Researcher: The target is the CRISPR system Cms protein Csm2 from Lactobacillus.

Target sequence: MAFQAGRNNNRNQEPVKHIAEGITVSFKPNSYVSEAEEVIKACKNELHFKVRKDEITYSQLRKILAMTSTIYDLANMGDVETALEKVQYFKIQLIYTAGRNEAMREFIDASRLVLICDLISKYAERNKPVRKKLIRLCKYMEALVAYFKYYGGKD

Starting nanobody, numbered sequentially along its chain: QVQLVETGGGLVQPGGSLRLSCTASGFTARYTIDYWVRQAPGKGLEWLSEIISALGDISYADSVKGRFTISRDNAKNTLYLQMNSLQPDDTAVYFCAKFVSSLDGGGVPEEYWGQGTQVTVSS

The structures and outcomes here are computed, with designs judged by predicted interface scores instead of measured affinities.

The first step makes T28->V, Y31->F and L103->K in the nanobody. How does it fare?

Modeller: It is far inferior to the start by the score, and has no reliable pose. In the start, binder Y31 in CDR1 hydrogen-bonds to target D109, L103 in CDR3 rests against target D109 and V114, and binder T28 has no steady contact. Removing the hydroxyl or charging a packing residue could hurt, but the effects cannot be separated.

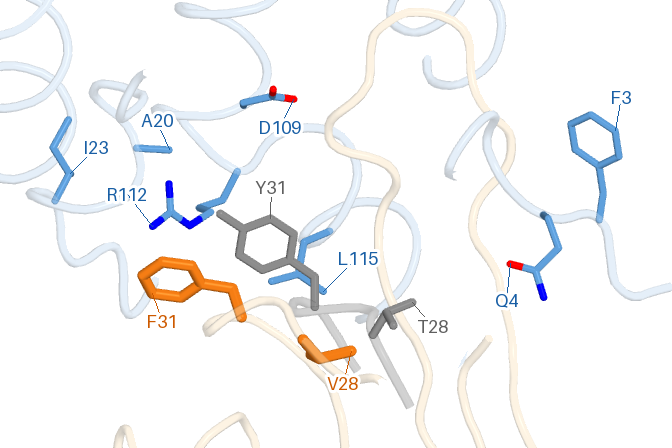
Y31->F and T28->V, with old side chains gray, new ones orange, and target residues, including D109, R112 and L115, blue. Throughout, dashed lines are the polar contacts of just the one model drawn; only those that persist from model to model count as bonds in the text.

Researcher: Back on the start, what about R30->I, I33->Q and D104->F?

Modeller: These are also far inferior, with no dependable placement. In CDR1, R30 originally touches target E21 and I33 meets target L119, while D104 in CDR3 has no steady partner. Polar glutamine may suit that leucine poorly, though any of the substitutions could be responsible.

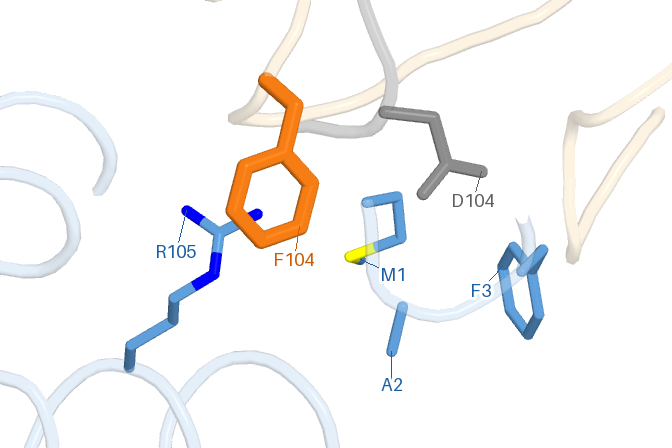
D104->F, with the variant laid onto the earlier pose, beside target M1, A2, F3 and R105.

Researcher: And Y31->E, L55->N and D57->E?

Modeller: The score ranks that inferior. Binder E31 forms a salt bridge with target R112 but gives up tyrosine's other contacts. In CDR2, N55 trades packing against target L115 for a hydrogen bond to the target V25 backbone, and E57 loses the salt bridge to target K28. Binder I52 also leaves target L115, so the new polar contacts may not repay the lost hydrophobic ones.

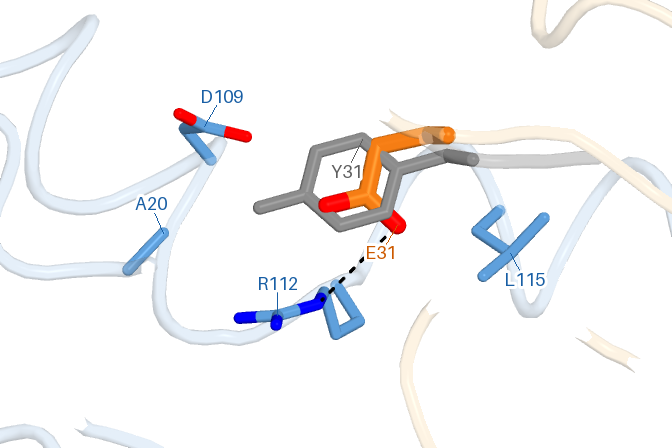
Y31->E with target A20, D109, R112 and L115.

Researcher: What happens with R30->S, L55->I and E111->D?

Modeller: The variant is inferior. Binder S30 loses target E21, and binder I55 lies against target S26 instead of L115. In CDR3, D111 keeps the salt bridge to target K122, but binder Y31 loses its hydrogen bond to target D109. No substitution can be blamed alone.

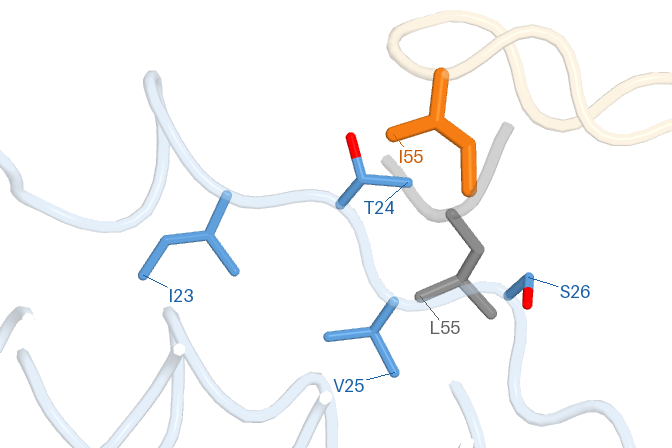
L55->I, with the old binder laid onto the new pose, beside target I23, T24, V25 and S26.

Researcher: How do D57->A, G107->S and E111->R compare?

Modeller: They are far inferior, and the pose is uncertain. Binder G107 only grazes target I95 beforehand, but binder D57 and E111 form salt bridges with target K28 and K122. Removing both acids and putting a positive charge near a lysine plausibly spoils the charge match.

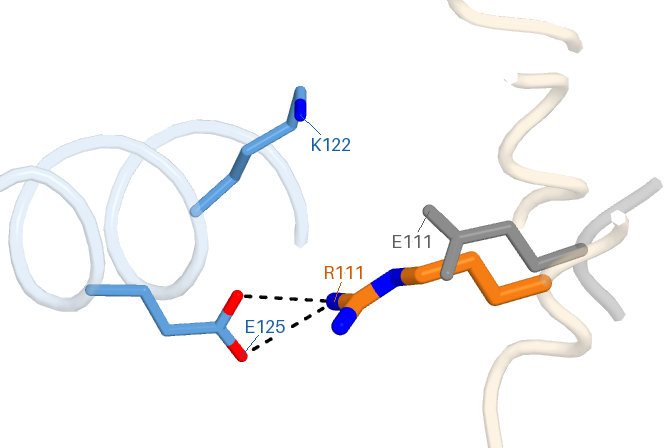
E111->R with target K122 and E125.

Researcher: What does S101->N do alone?

Modeller: It is inferior by the score. S101 in CDR3 hydrogen-bonds to target D118. The larger asparagine may not fit where the small hydroxyl does, but there is no trustworthy pose to confirm that.

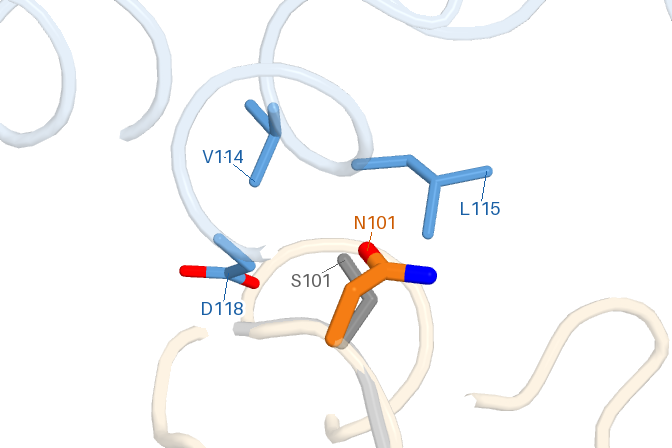
S101->N with target V114, L115 and D118.

Researcher: And Y31->N alone?

Modeller: It is about level, so the start remains the running best. Binder N31 still hydrogen-bonds to target D109 and touches target L115. It packs less than tyrosine, but binder R30, I52 and L103 gain contacts with target H18, Y123 and R105, respectively, which may compensate.

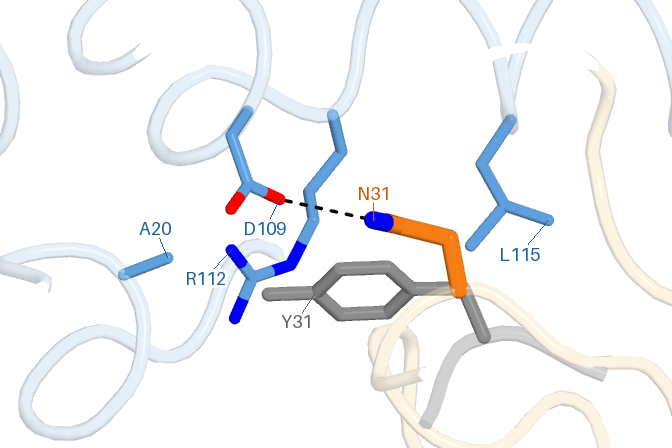
Y31->N with target A20, D109, R112 and L115.

Researcher: What about its neighbour, with R30->Y?

Modeller: That comes out inferior. Binder R30 lies against target E21, whereas the tyrosine only brushes target R112. The pose shifts and binder I52 loses target L115, suggesting a cost that extends beyond CDR1.

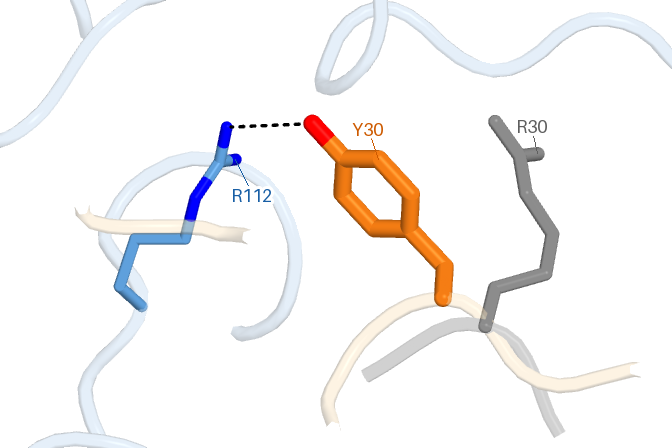
R30->Y, with the old binder laid onto the new pose, beside target R112.

Researcher: How does A54->Y fare in CDR2?

Modeller: By the score, it is inferior. Alanine sits at the fringe of target V25, R112 and L115. Tyrosine adds no firm contact, and binder I52 comes off target L115, so the ring may disturb nearby packing.

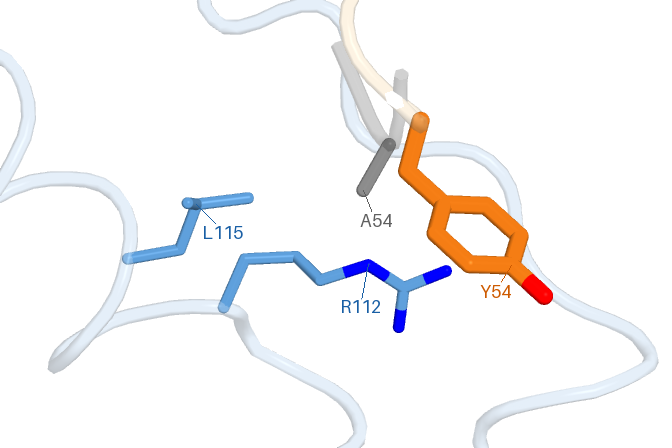
A54->Y with target R112 and L115.

Researcher: And A54->W?

Modeller: It too is inferior. Tryptophan does reach target L115, but binder I52 and L55 both lose their contact with it. A large ring here seems to displace its neighbours.

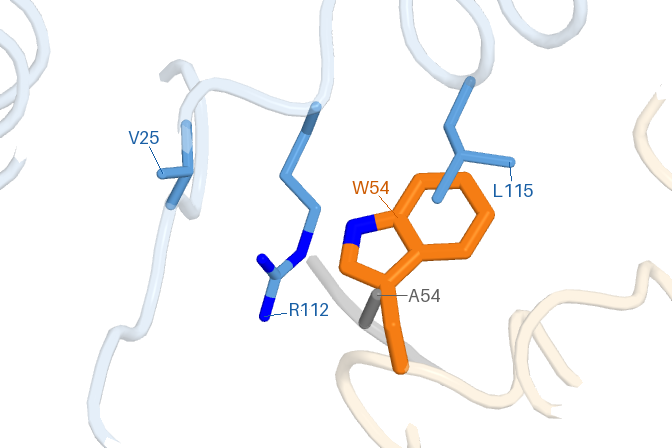
A54->W with target V25, R112 and L115.

Researcher: What does S53->P do?

Modeller: It is far superior by the score and becomes the running best. Neither serine nor proline at this CDR2 position touches the target steadily, so direct contacts do not explain the gain. Proline restricts the backbone and may hold the loop in a favorable shape.

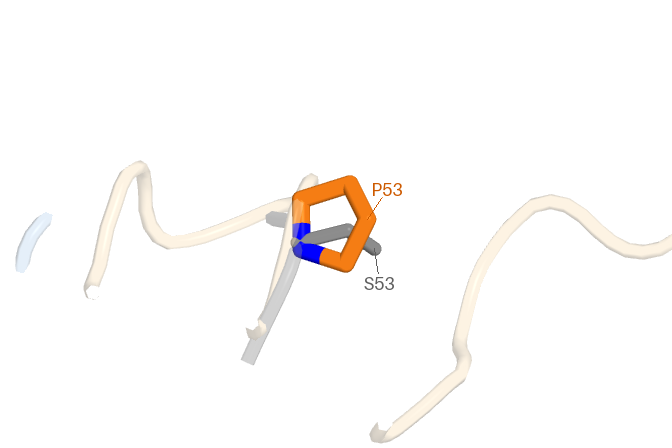
S53->P, with no target residue close enough to be drawn.

Researcher: With P53 carried forward, what about I52->L, S59->R and G107->R?

Modeller: That step is far inferior. Binder L52 keeps target L119 but loses L115. Binder R59 gains packing and a hydrogen bond with target Y123, which serine only skims, while binder R107 finds no steady partner. Binder S102 also loses a hydrogen bond to target D118. The losses apparently outweigh the gains.

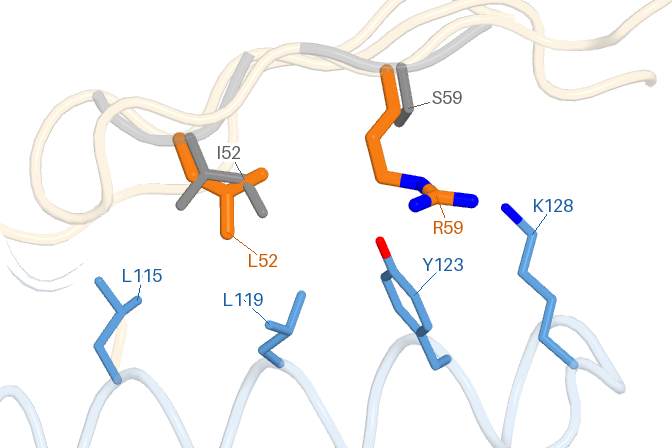
I52->L and S59->R with target L115, L119, Y123 and K128.

Researcher: And R30->K, F99->Y and E111->N?

Modeller: The combination is far inferior. In the running best, binder R30 forms a salt bridge with target D109, and lysine preserves it. In CDR3, Y99 keeps target K122 but loses D118, and neutral N111 gives up the salt bridge to target K122. Weaker pairing around that lysine is a plausible cause, though not an isolated one.

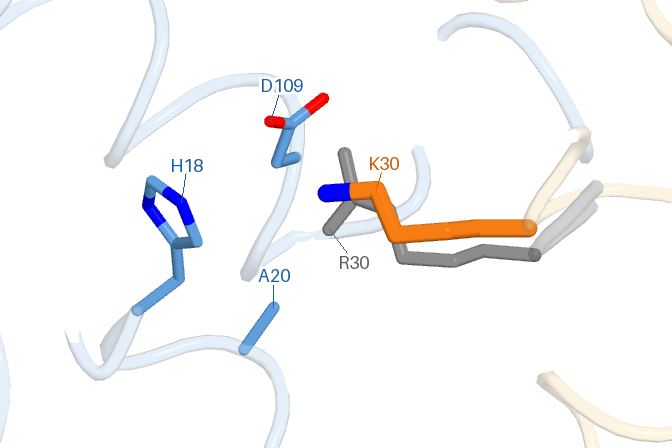
R30->K with target H18, A20 and D109.

Researcher: How does L55->V compare?

Modeller: The score puts it far inferior to the running best. Binder L55 now spans target V25, S26, R112 and L115, while the shorter valine reaches only V25 and S26. Binder Y31 also loses its hydrogen bond to the target D109 backbone, although framework W47 gains target K128. Reach appears to matter here as well as hydrophobicity.

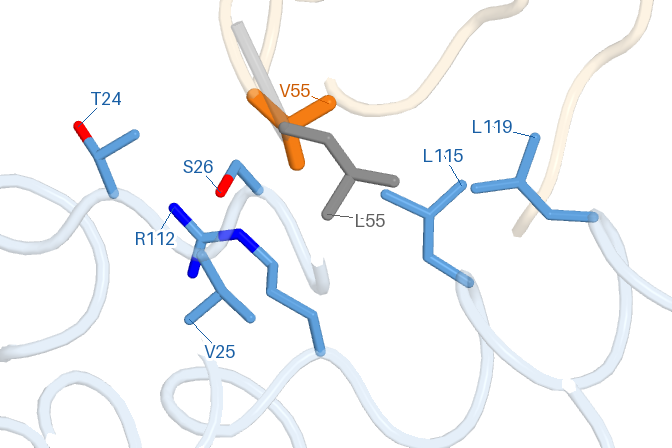
L55->V with target residues including V25, S26, R112 and L115.

Researcher: What does Y31->N do now that P53 is present?

Modeller: This time it is inferior. Asparagine hydrogen-bonds to target D109 and R112 but lacks the ring's packing against them and target L115. Binder R30 gains a salt bridge to target E21 yet approaches the like-charged target R112, and binder A54 gains a backbone hydrogen bond with target V25. A substitution tolerated in one background can be costly in another, perhaps here through lost packing.

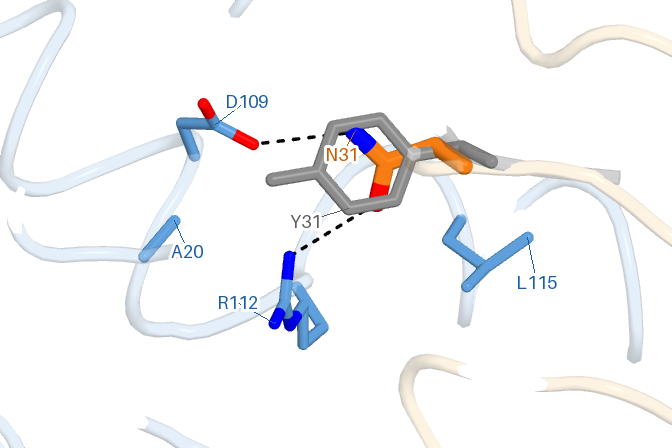
Y31->N beside target A20, D109, R112 and L115.

Researcher: And Y31->N together with V100->I and S102->G?

Modeller: The result is inferior. Binder N31 again bonds to target D109 without tyrosine's packing, and binder position 100 has no steady contact either way. Glycine removes the hydrogen bonds from binder S102 to target K91 and D118. Since Y31->N is inferior alone, the CDR3 substitutions need not be the cause.

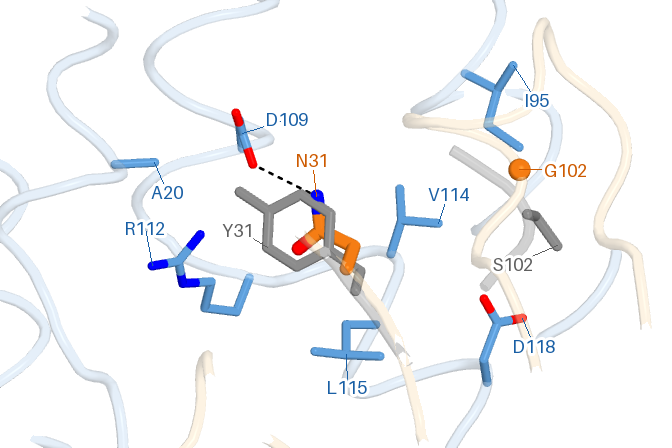
Y31->N and S102->G with target residues including I95, D109, R112 and D118.

Researcher: How does A54->Y fare on this running best?

Modeller: It is far inferior. The backbone of binder A54 now hydrogen-bonds to target R112. Tyrosine loses that bond and makes only glancing contacts, while binder S101 loses target L115. Again, the position seems poorly suited to bulk.

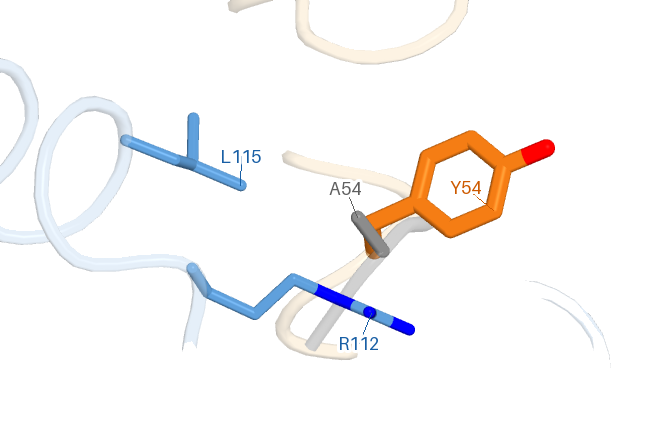
A54->Y beside target R112 and L115.

Researcher: What about G56->P, S102->G and L103->V?

Modeller: That is superior by the score, and all three enter the running best. P56 in CDR2 lightly touches target K28 and may stiffen the loop. In CDR3, G102 gives up serine's hydrogen bonds, while V103 settles against target R105, I108 and D109, where leucine meets D109 and V114.

Elsewhere, binder D57 gains a hydrogen bond to target Y123 as binder E50 loses one, binder I33 moves from target L119 to D118, and binder W47 gains target K128. Binder Y31 loses its bond to the target D109 backbone. With so much rearranged, the credit belongs to the combination.

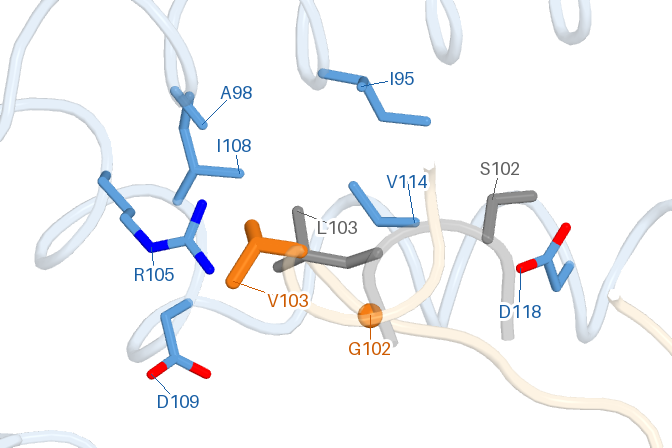
L103->V and S102->G with target residues including R105, I108, D109, V114 and D118.

Researcher: Which design is best overall?

Modeller: The one carrying S53->P, G56->P, S102->G and L103->V. It is far superior to the start by the score, and its interface is confidently predicted.

Final sequence: QVQLVETGGGLVQPGGSLRLSCTASGFTARYTIDYWVRQAPGKGLEWLSEIIPALPDISYADSVKGRFTISRDNAKNTLYLQMNSLQPDDTAVYFCAKFVSGVDGGGVPEEYWGQGTQVTVSS

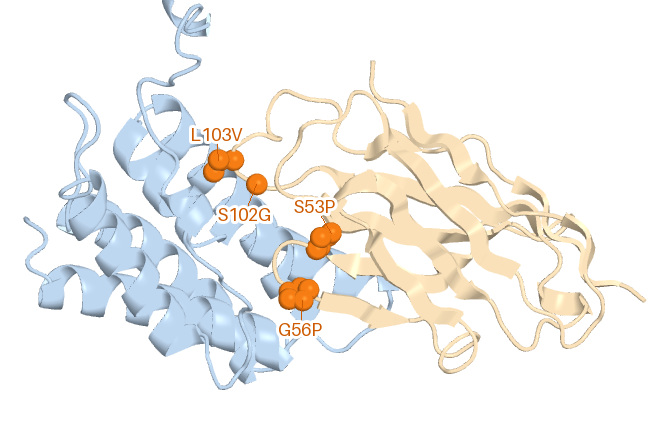
The whole final complex, with the target pale blue, the binder pale orange, and side chains that differ from the start as orange spheres.

Researcher: What does this target want from a binder?

Modeller: The predictions favor hydrophobic cover over target L115 and L119, supplied by binder I52, a leucine at 55 and a tyrosine at 31 that also hydrogen-bonds to target D109. Around that patch they favor complementary charges: binder R30 with target D109, and binder E50, D57, D104 and E111 with target R126, K28, R105 and K122, respectively. These pairs appear in the final model, though most are not tested individually.

In CDR3, the favored design places aromatic F99 against target D118 and K122, the small hydroxyl of S101 at target D118, and compact V103, following a glycine, against target R105, I108 and D109. Framework W47 covers target R126 and K128. Proline at binder 53 gives the clearest predicted gain, possibly through loop shape.

The predictions disfavor large rings at binder 54, valine at 55, tyrosine at 30, asparagine at 101 and, once P53 is present, asparagine at 31. Combinations that remove the acid facing target K122 also fare poorly, as do those that trade packing on target L115 for polar contacts.